# Mutating a minibinder against UPF0122 protein AB8B22_01685

The target was UPF0122 protein AB8B22_01685.

Target sequence: MNKLEKLEDFLRHSILFLYYGELFSKKQREYLELYFEENSSFSEIAKKYKITRQAVYDNIKRGIKQLDEYEEKLKIFEKEKELKNKLLFLKSNFTLENLEKIIKEFDYDENLE

Starting minibinder: GERELREALEYLARIVKDENGKAILKAFMRLLKGGNPKFAARGLSLFIEYMLEIGEFNNNPALVRYLRRVVKDVMAEPSQ

The two are predicted to dock like this:
Amino acid sequence: MNKLEKLEDFLRHSILFLYYGELFSKKQREYLELYFEENSSFSEIAKKYKITRQAVYDNIKRGIKQLDEYEEKLKIFEKEKELKNKLLFLKSNFTLENLEKIIKEFDYDENLE
Amino acid sequence: GERELREALEYLARIVKDENGKAILKAFMRLLKGGNPKFAARGLSLFIEYMLEIGEFNNNPALVRYLRRVVKDVMAEPSQ
């Protein structure tokens, strides 16, 4: 994986952790925080939980996979990106018709009032 | 600290020319607003290496040295 791909993966998962981090147990959250900070305390975590450093790493990998699974099901990040793209399109192509088309995508929520 | 990190990211957003780099900097601002400056500093460290790889920072070693110091200072702060 080249440096751009590594950077994009790190940022994607860091953002997903902002959305979904509270869905993890405290222990799993600690593992993910180690990953995103590159903290040299892997040995301290392994000692605290009486497991190997490899087991800490394996838990981090599971947590990263779980972040992807949450996003696959909930799509909060994807939906935010879609909205941003629609707003950028509107910025470059403003008409009342285009604005109204975007607004209509949310009419279901207004009807739930 | 976090203020200096934010200022560095805002400056980078104004000067970076690479389109992938511009998009990445916006993501860093989101991470910073999310309340974990160490995540954003880790991202900045990776960003510096990417910018050096594509040549955009190679003529500005003072900037690279400054950004690395900002990363180091944030990483040295106690975690929550």
């Amino acid at each position: 994986m080249n440096k751009l791909e590594k950077l994009e993966d790190f940022l994607r998962h860091s953002i997903l952790f902002l959305y979904y981090g509270e869905l993890f147990s405290k222990k799993q959250r600690e593992y993910l925080e180690l990953y995103f900070e590159e903290n040299s305390s892997f040995s301290e975590i392994a000692k605290k939980y009486k497991i190997t450093r490899q087991a800490v790493y394996d838990n981090i990998k599971r947590g990263i996979k779980q972040l992807d699974e949450y996003e696959e099901k909930l799509k909060i990040f994807e939906k935010e990106k879609e909205l941003k793209n629609k707003l950028l399109f509107l910025k470059s192509n403003f008409t009342l018709e285009n604005l109204e088309k975007i607004i209509k995508e949310f009419d279901y929520d207004e009807n739930l009032e | 600290g976090e203020r200096e990190l934010r200022e560095a990211l805002e400056y980078l957003a104004r000067i970076v020319k690479d389109e992938n780099g511009k998009a990445i900097l916006k993501a860093f601002m989101r991470l910073l607003k999310g309340g974990n400056p160490k995540f954003a500093a880790r991202g900045l460290s990776l960003f510096i290496e990417y910018m050096l790889e594509i040549g955009e920072f190679n003529n500005n070693p003072a900037l690279v040295r400054y950004l690395r110091r900002v990363v180091k200072d944030v990483m040295a702060e106690p975690s929550q």

Every structure and every effect on binding described here was predicted by computation, not measured.

## L31V

The binder mutation L31V, in helix 2, was predicted to leave binding about unchanged. Valine kept the position hydrophobic with a shorter, branched side chain. Neither version could be placed reliably on the target, so there were no contacts to compare. The starting design remained the incumbent, the best design so far.

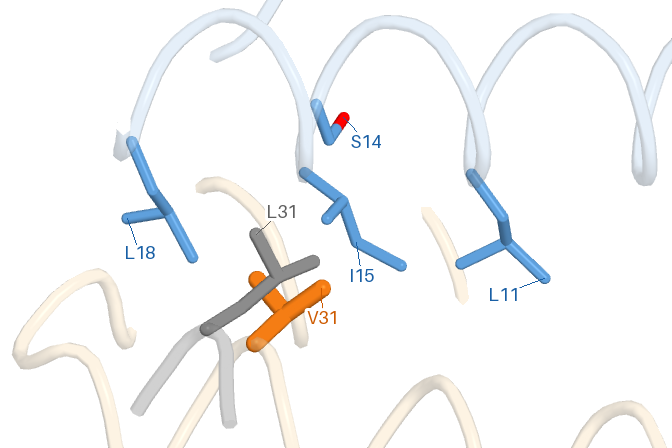
L31V with the old side chain in gray, the new one in orange, and target residues L11, S14, I15 and L18 in blue. In every panel, a dashed line is a polar contact in that particular model; the text goes by what most predictions agree on, which may be fewer bonds.

## K26D

The calculation disfavored K26D, and the mutation was dropped. It replaced a long, positive side chain in helix 2 with a short, negative one. Aspartate generally suits helices less well than lysine, which may have mattered, but the binding geometry was uncertain both before and after.

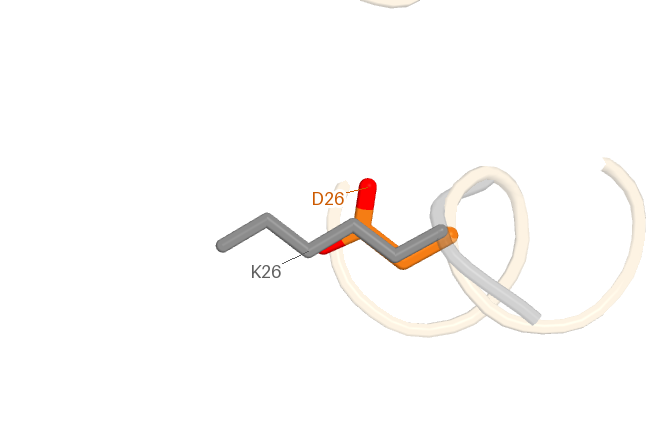
K26D, with the old binder laid onto the new pose and no target residue near enough to draw.

## L31D

L31D was predicted to impair binding relative to the starting design. No dependable contacts were available to explain this. Since valine had been tolerated at the same helix 2 position, one possible reading was that the site accepted a smaller hydrophobic group more readily than a charge.

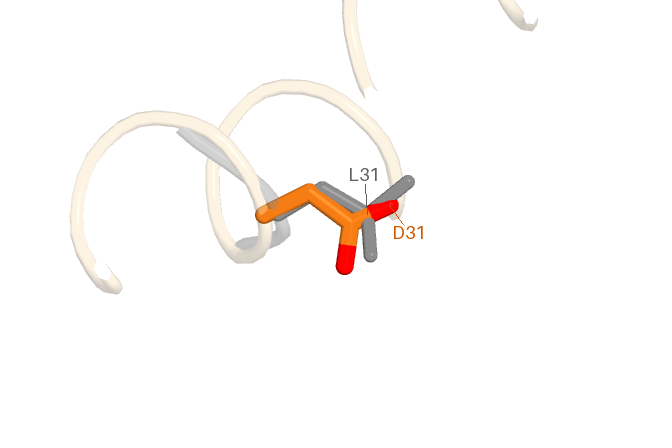
L31D, with the old binder overlaid on the new pose and no target residue within drawing range.

## R42E

In helix 3, R42E brought a predicted loss and was not kept. Glutamate reversed the charge and removed arginine's guanidinium group, which can donate several hydrogen bonds. Either change could have contributed, but neither complex was modelled with enough certainty to tell.

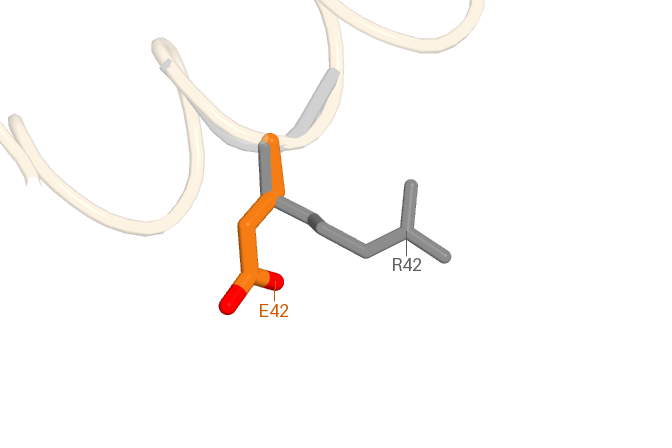
R42E, with the old binder superimposed on the new pose and no target residue close enough to show.

## R42K

The more conservative R42K was also inferior to the incumbent by the score. Lysine preserved the positive charge in helix 3, suggesting that charge alone could not replace arginine's reach or hydrogen bonding. With the binder's placement unresolved, no contact could confirm that idea.

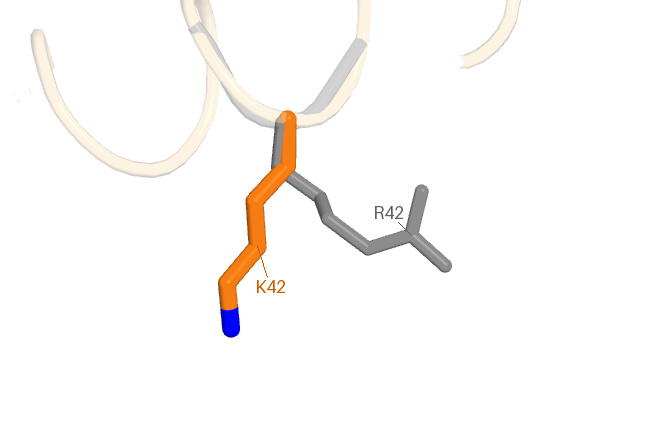
R42K, with the old binder laid onto the new pose and no target residue in drawing range.

## L31F

The L31F mutant was expected to be a weaker binder than the starting design. Phenylalanine kept this helix 2 site hydrophobic but added a bulky, rigid ring. Together with valine and aspartate, it suggested a preference for a modest aliphatic side chain, although the models offered no trustworthy interface to inspect.

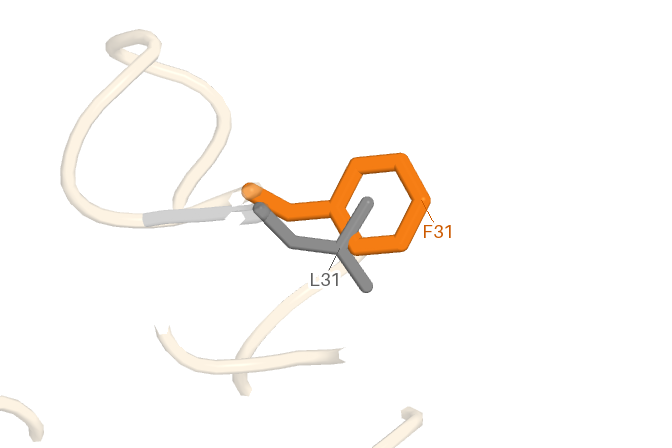
L31F, with the old binder overlaid on the new pose and no target residue near enough to appear.

## F28Y

F28Y, in helix 2, was predicted to impair binding and was set aside. Tyrosine added only a hydroxyl to the ring. Such a group can be costly if buried without a hydrogen-bond partner, but the uncertain docking left the cause here unknown.

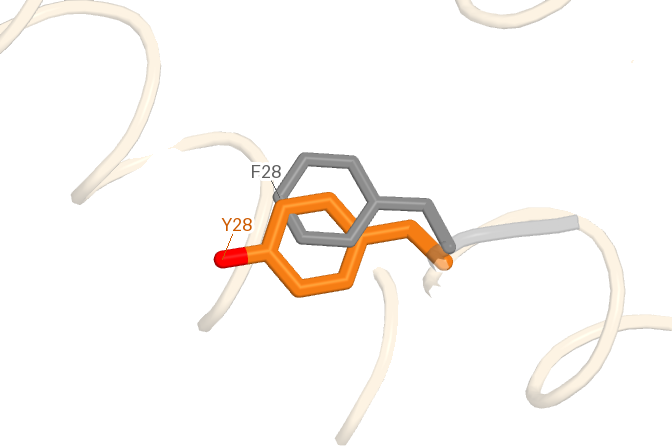
F28Y, with the old binder superimposed on the new pose and no target residue close enough to draw.

## R42N

R42N produced a predicted loss, leaving the starting design as the incumbent. Asparagine offered a short, neutral, polar side chain in helix 3, and again no reliable contacts emerged. Negative, positive and neutral replacements had all fallen short, which pointed to something particular about arginine's length or guanidinium group.

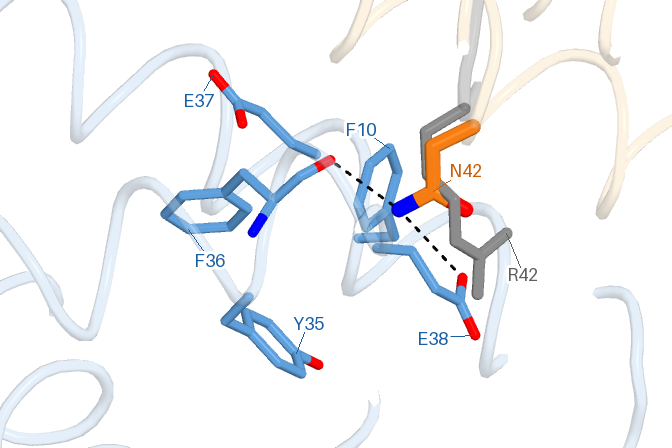
R42N with target residues F10, Y35, F36, E37 and E38.

## A27D

A27D gave a large predicted gain and became the new incumbent. Whereas the alanine version had no well-defined position on the target, the mutant was modelled in a clear binding arrangement, with D27 in helix 2 resting against target I15.

That contact did not readily explain the size of the gain. Isoleucine is hydrophobic and offers no charge to pair with a carboxylate. Aspartate may have helped favor one orientation of the binder over others, but no salt bridge or hydrogen bond from D27 was there to show how.

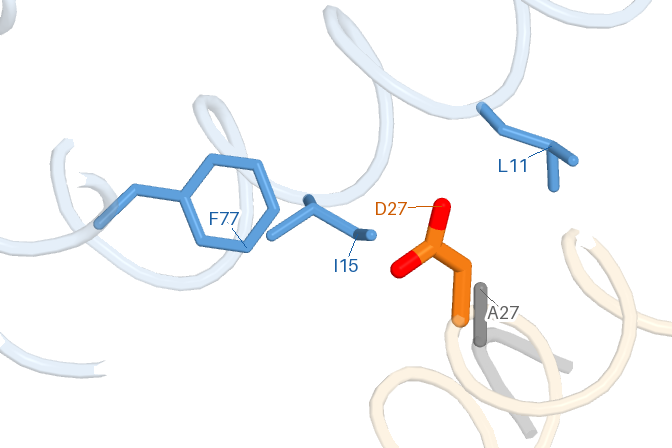
A27D with target residues L11, I15 and F77.

## Y50K

Added to the A27D incumbent, Y50K was strongly disfavored by the calculation and was discarded. The binder's Y50, in helix 3, had lain against target L4 and L7. With lysine there, the complex could no longer be modelled reliably. A flexible, charged chain was probably a poor substitute for the broad tyrosine side chain covering those leucines.

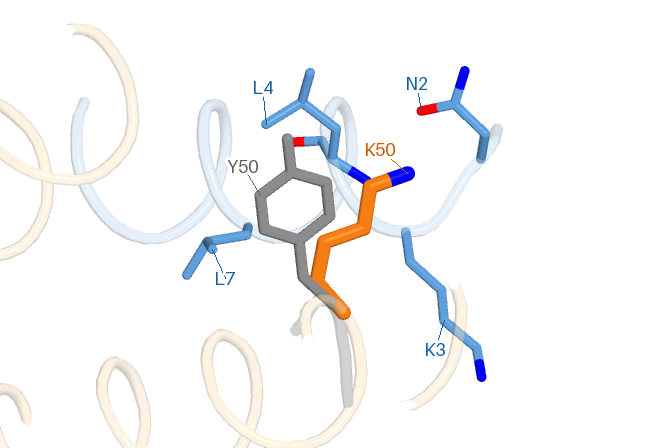
Y50K, with the mutant laid onto the earlier design's pose beside target N2, K3, L4 and L7.

## F28I

F28I was predicted to improve binding, making A27D+F28I the incumbent. In helix 2, the phenylalanine had pressed against target L11, whereas isoleucine only grazed it. The binder's N20 also lost its contact with target L4.

The contacts therefore did not account for the improvement. Given the earlier loss with tyrosine, a smaller aliphatic side chain may simply have fitted this part of the binder better than an aromatic ring.

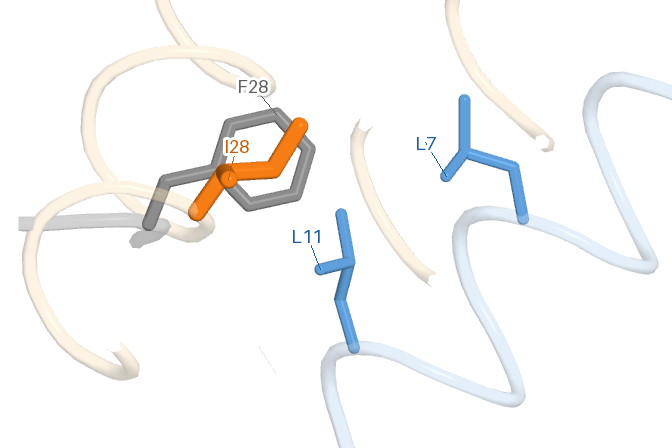
F28I with target residues L7 and L11.

## R30G

The R30G mutant was inferior by the score to A27D+F28I, so arginine stayed. From helix 2, R30 had leaned on target I15, hydrogen-bonded to target Y19 and formed a salt bridge with target E80, although it also sat near the like charge of target K84. Glycine retained none of this and only brushed target L18.

Elsewhere, binder N20 and I28 gained packing against target L4 and L11, respectively, while binder R42 lost a hydrogen bond to the backbone of target F36. The lost interactions, perhaps with glycine's tendency to loosen helices, apparently outweighed the new packing and any relief from charge repulsion.

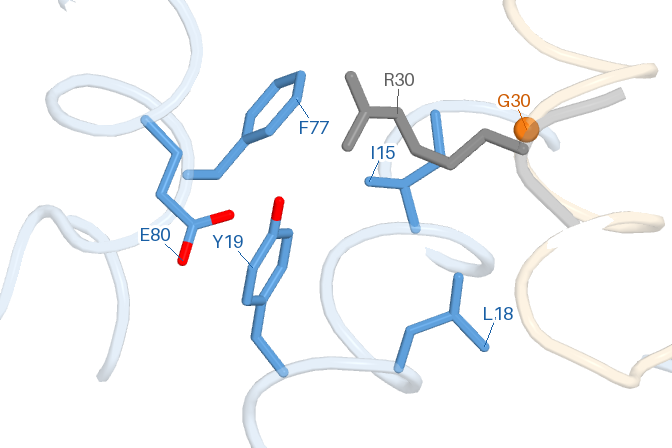
R30G with target residues I15, L18, Y19, F77 and E80.

## Y50F

Y50F caused a large predicted loss and was not carried forward. Tyrosine in helix 3 had covered target L4 and L7, and removing just its hydroxyl left the binder without a dependable placement.

Phenylalanine should have been able to make similar hydrophobic contacts, so the packing did not explain the result. Alongside Y50K, it suggested that the whole tyrosine mattered, even though no hydrogen-bond partner on the target was identified.

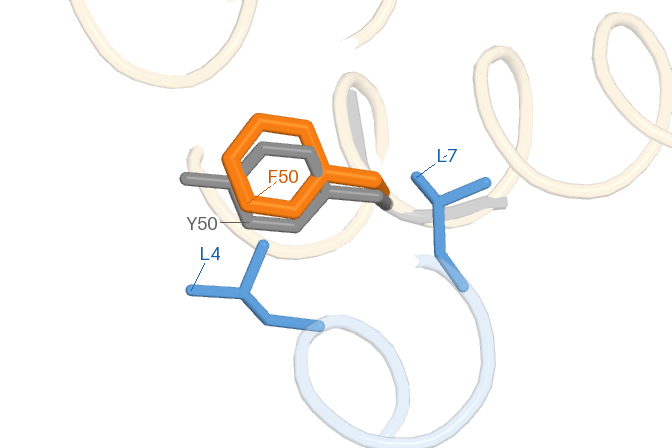
Y50F, with the mutant laid onto the earlier design's pose beside target L4 and L7.

## N36K

The calculation favored N36K, and the incumbent became A27D+F28I+N36K. In the loop between binder helices 2 and 3, asparagine had made only glancing contact with target L18. Lysine settled against that leucine and formed a salt bridge with target E33. Binder I28 also gained packing against target L11, as did binder F39 against target S14.

Lysine plausibly suited this mixed surface because its hydrocarbon stem could lie along the leucine while its charged tip reached the glutamate.

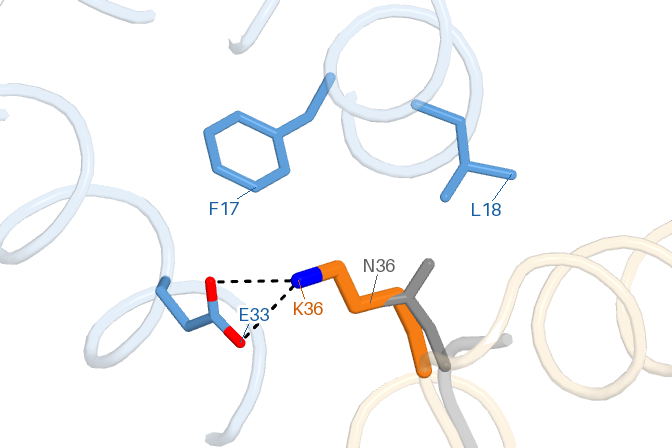
N36K with target residues F17, L18 and E33.

## G43W

G43W was expected to make a much weaker binder than the triple mutant, which stayed in place. Glycine in helix 3 had sat just within reach of target L7 and F10. With tryptophan, the model no longer gave a convincing binding arrangement. The helix probably approached the target too closely here to accommodate such a large ring system.

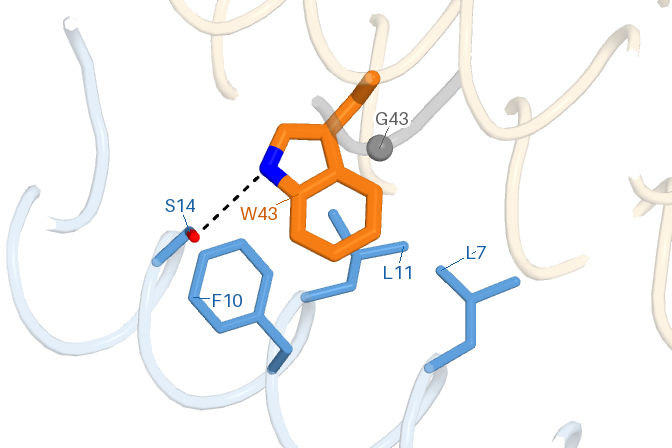
G43W with target residues L7, F10, L11 and S14.

## F39K

F39K was predicted to impair binding severely, and the incumbent was retained. The phenylalanine in helix 3 had nestled among target S14, F17, E33, F36 and E37, whereas lysine kept only the contact with F36. Binder K36 also lost its salt bridge to target E33, and binder L31 and K38 lost their packing against target L18 and E37, respectively.

Although acidic target residues lay nearby, the new lysine formed no salt bridge with them. The site seemed to need the ring's shape and bulk, which may also have held neighboring contacts in place.

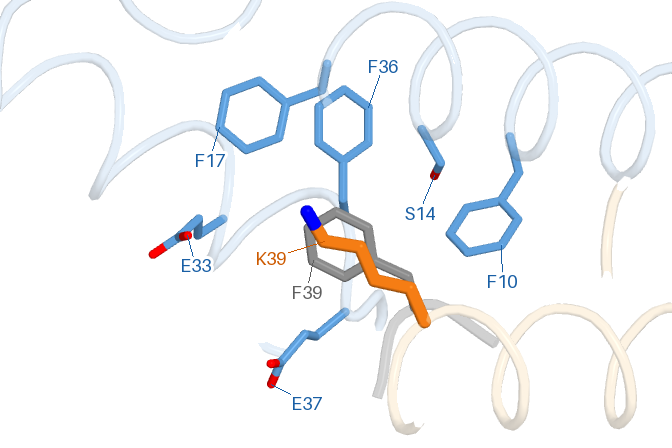
F39K with target residues F10, S14, F17, E33, F36 and E37.

## A27D+F28I+N36K

The best design overall was A27D+F28I+N36K. It was far superior to the starting design by the score, and its interface was predicted with confidence.

Final sequence: GERELREALEYLARIVKDENGKAILKDIMRLLKGGKPKFAARGLSLFIEYMLEIGEFNNNPALVRYLRRVVKDVMAEPSQ

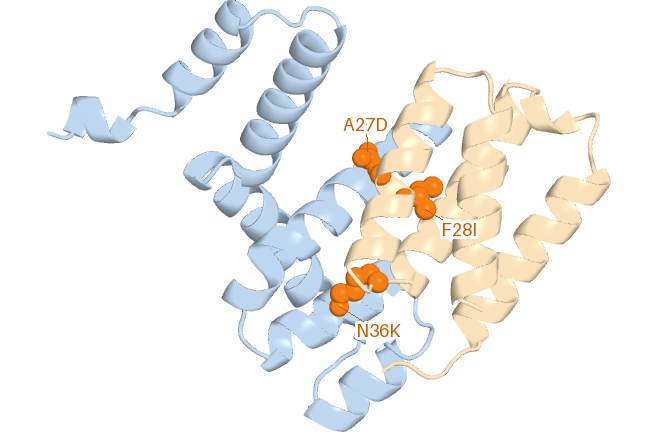
The whole final complex, with the target in pale blue, the binder in pale orange, and the side chains changed by A27D+F28I+N36K as orange spheres.

## What this target wants from a binder

The predictions favored two binder helices covering the target's largely hydrophobic helical surface from L4 to L18. In helix 2, binder I24, I28 and L31 supplied aliphatic packing across target L7, L11, I15 and L18, and aspartate was strongly preferred to alanine at position 27. In helix 3, binder L46 and F47 met target L7, while the substitutions argued for keeping phenylalanine at 39, specifically tyrosine at 50, and little bulk at 43.

Around that core, the models favored long, positive binder side chains that both packed and paired with a charge: R30 with target E80, K36 with target E33, and R42 with target E38. R42 also lay against target F10 and hydrogen-bonded to the backbone of target Y35 and F36, a combination that may explain why even lysine fell short.

The changes to avoid, according to the calculation, were lysine at binder positions 39 or 50, phenylalanine at 50, tryptophan at 43, aromatic rings at 28 or 31, aspartate at 26 or 31, and giving up the arginine at 30 or 42.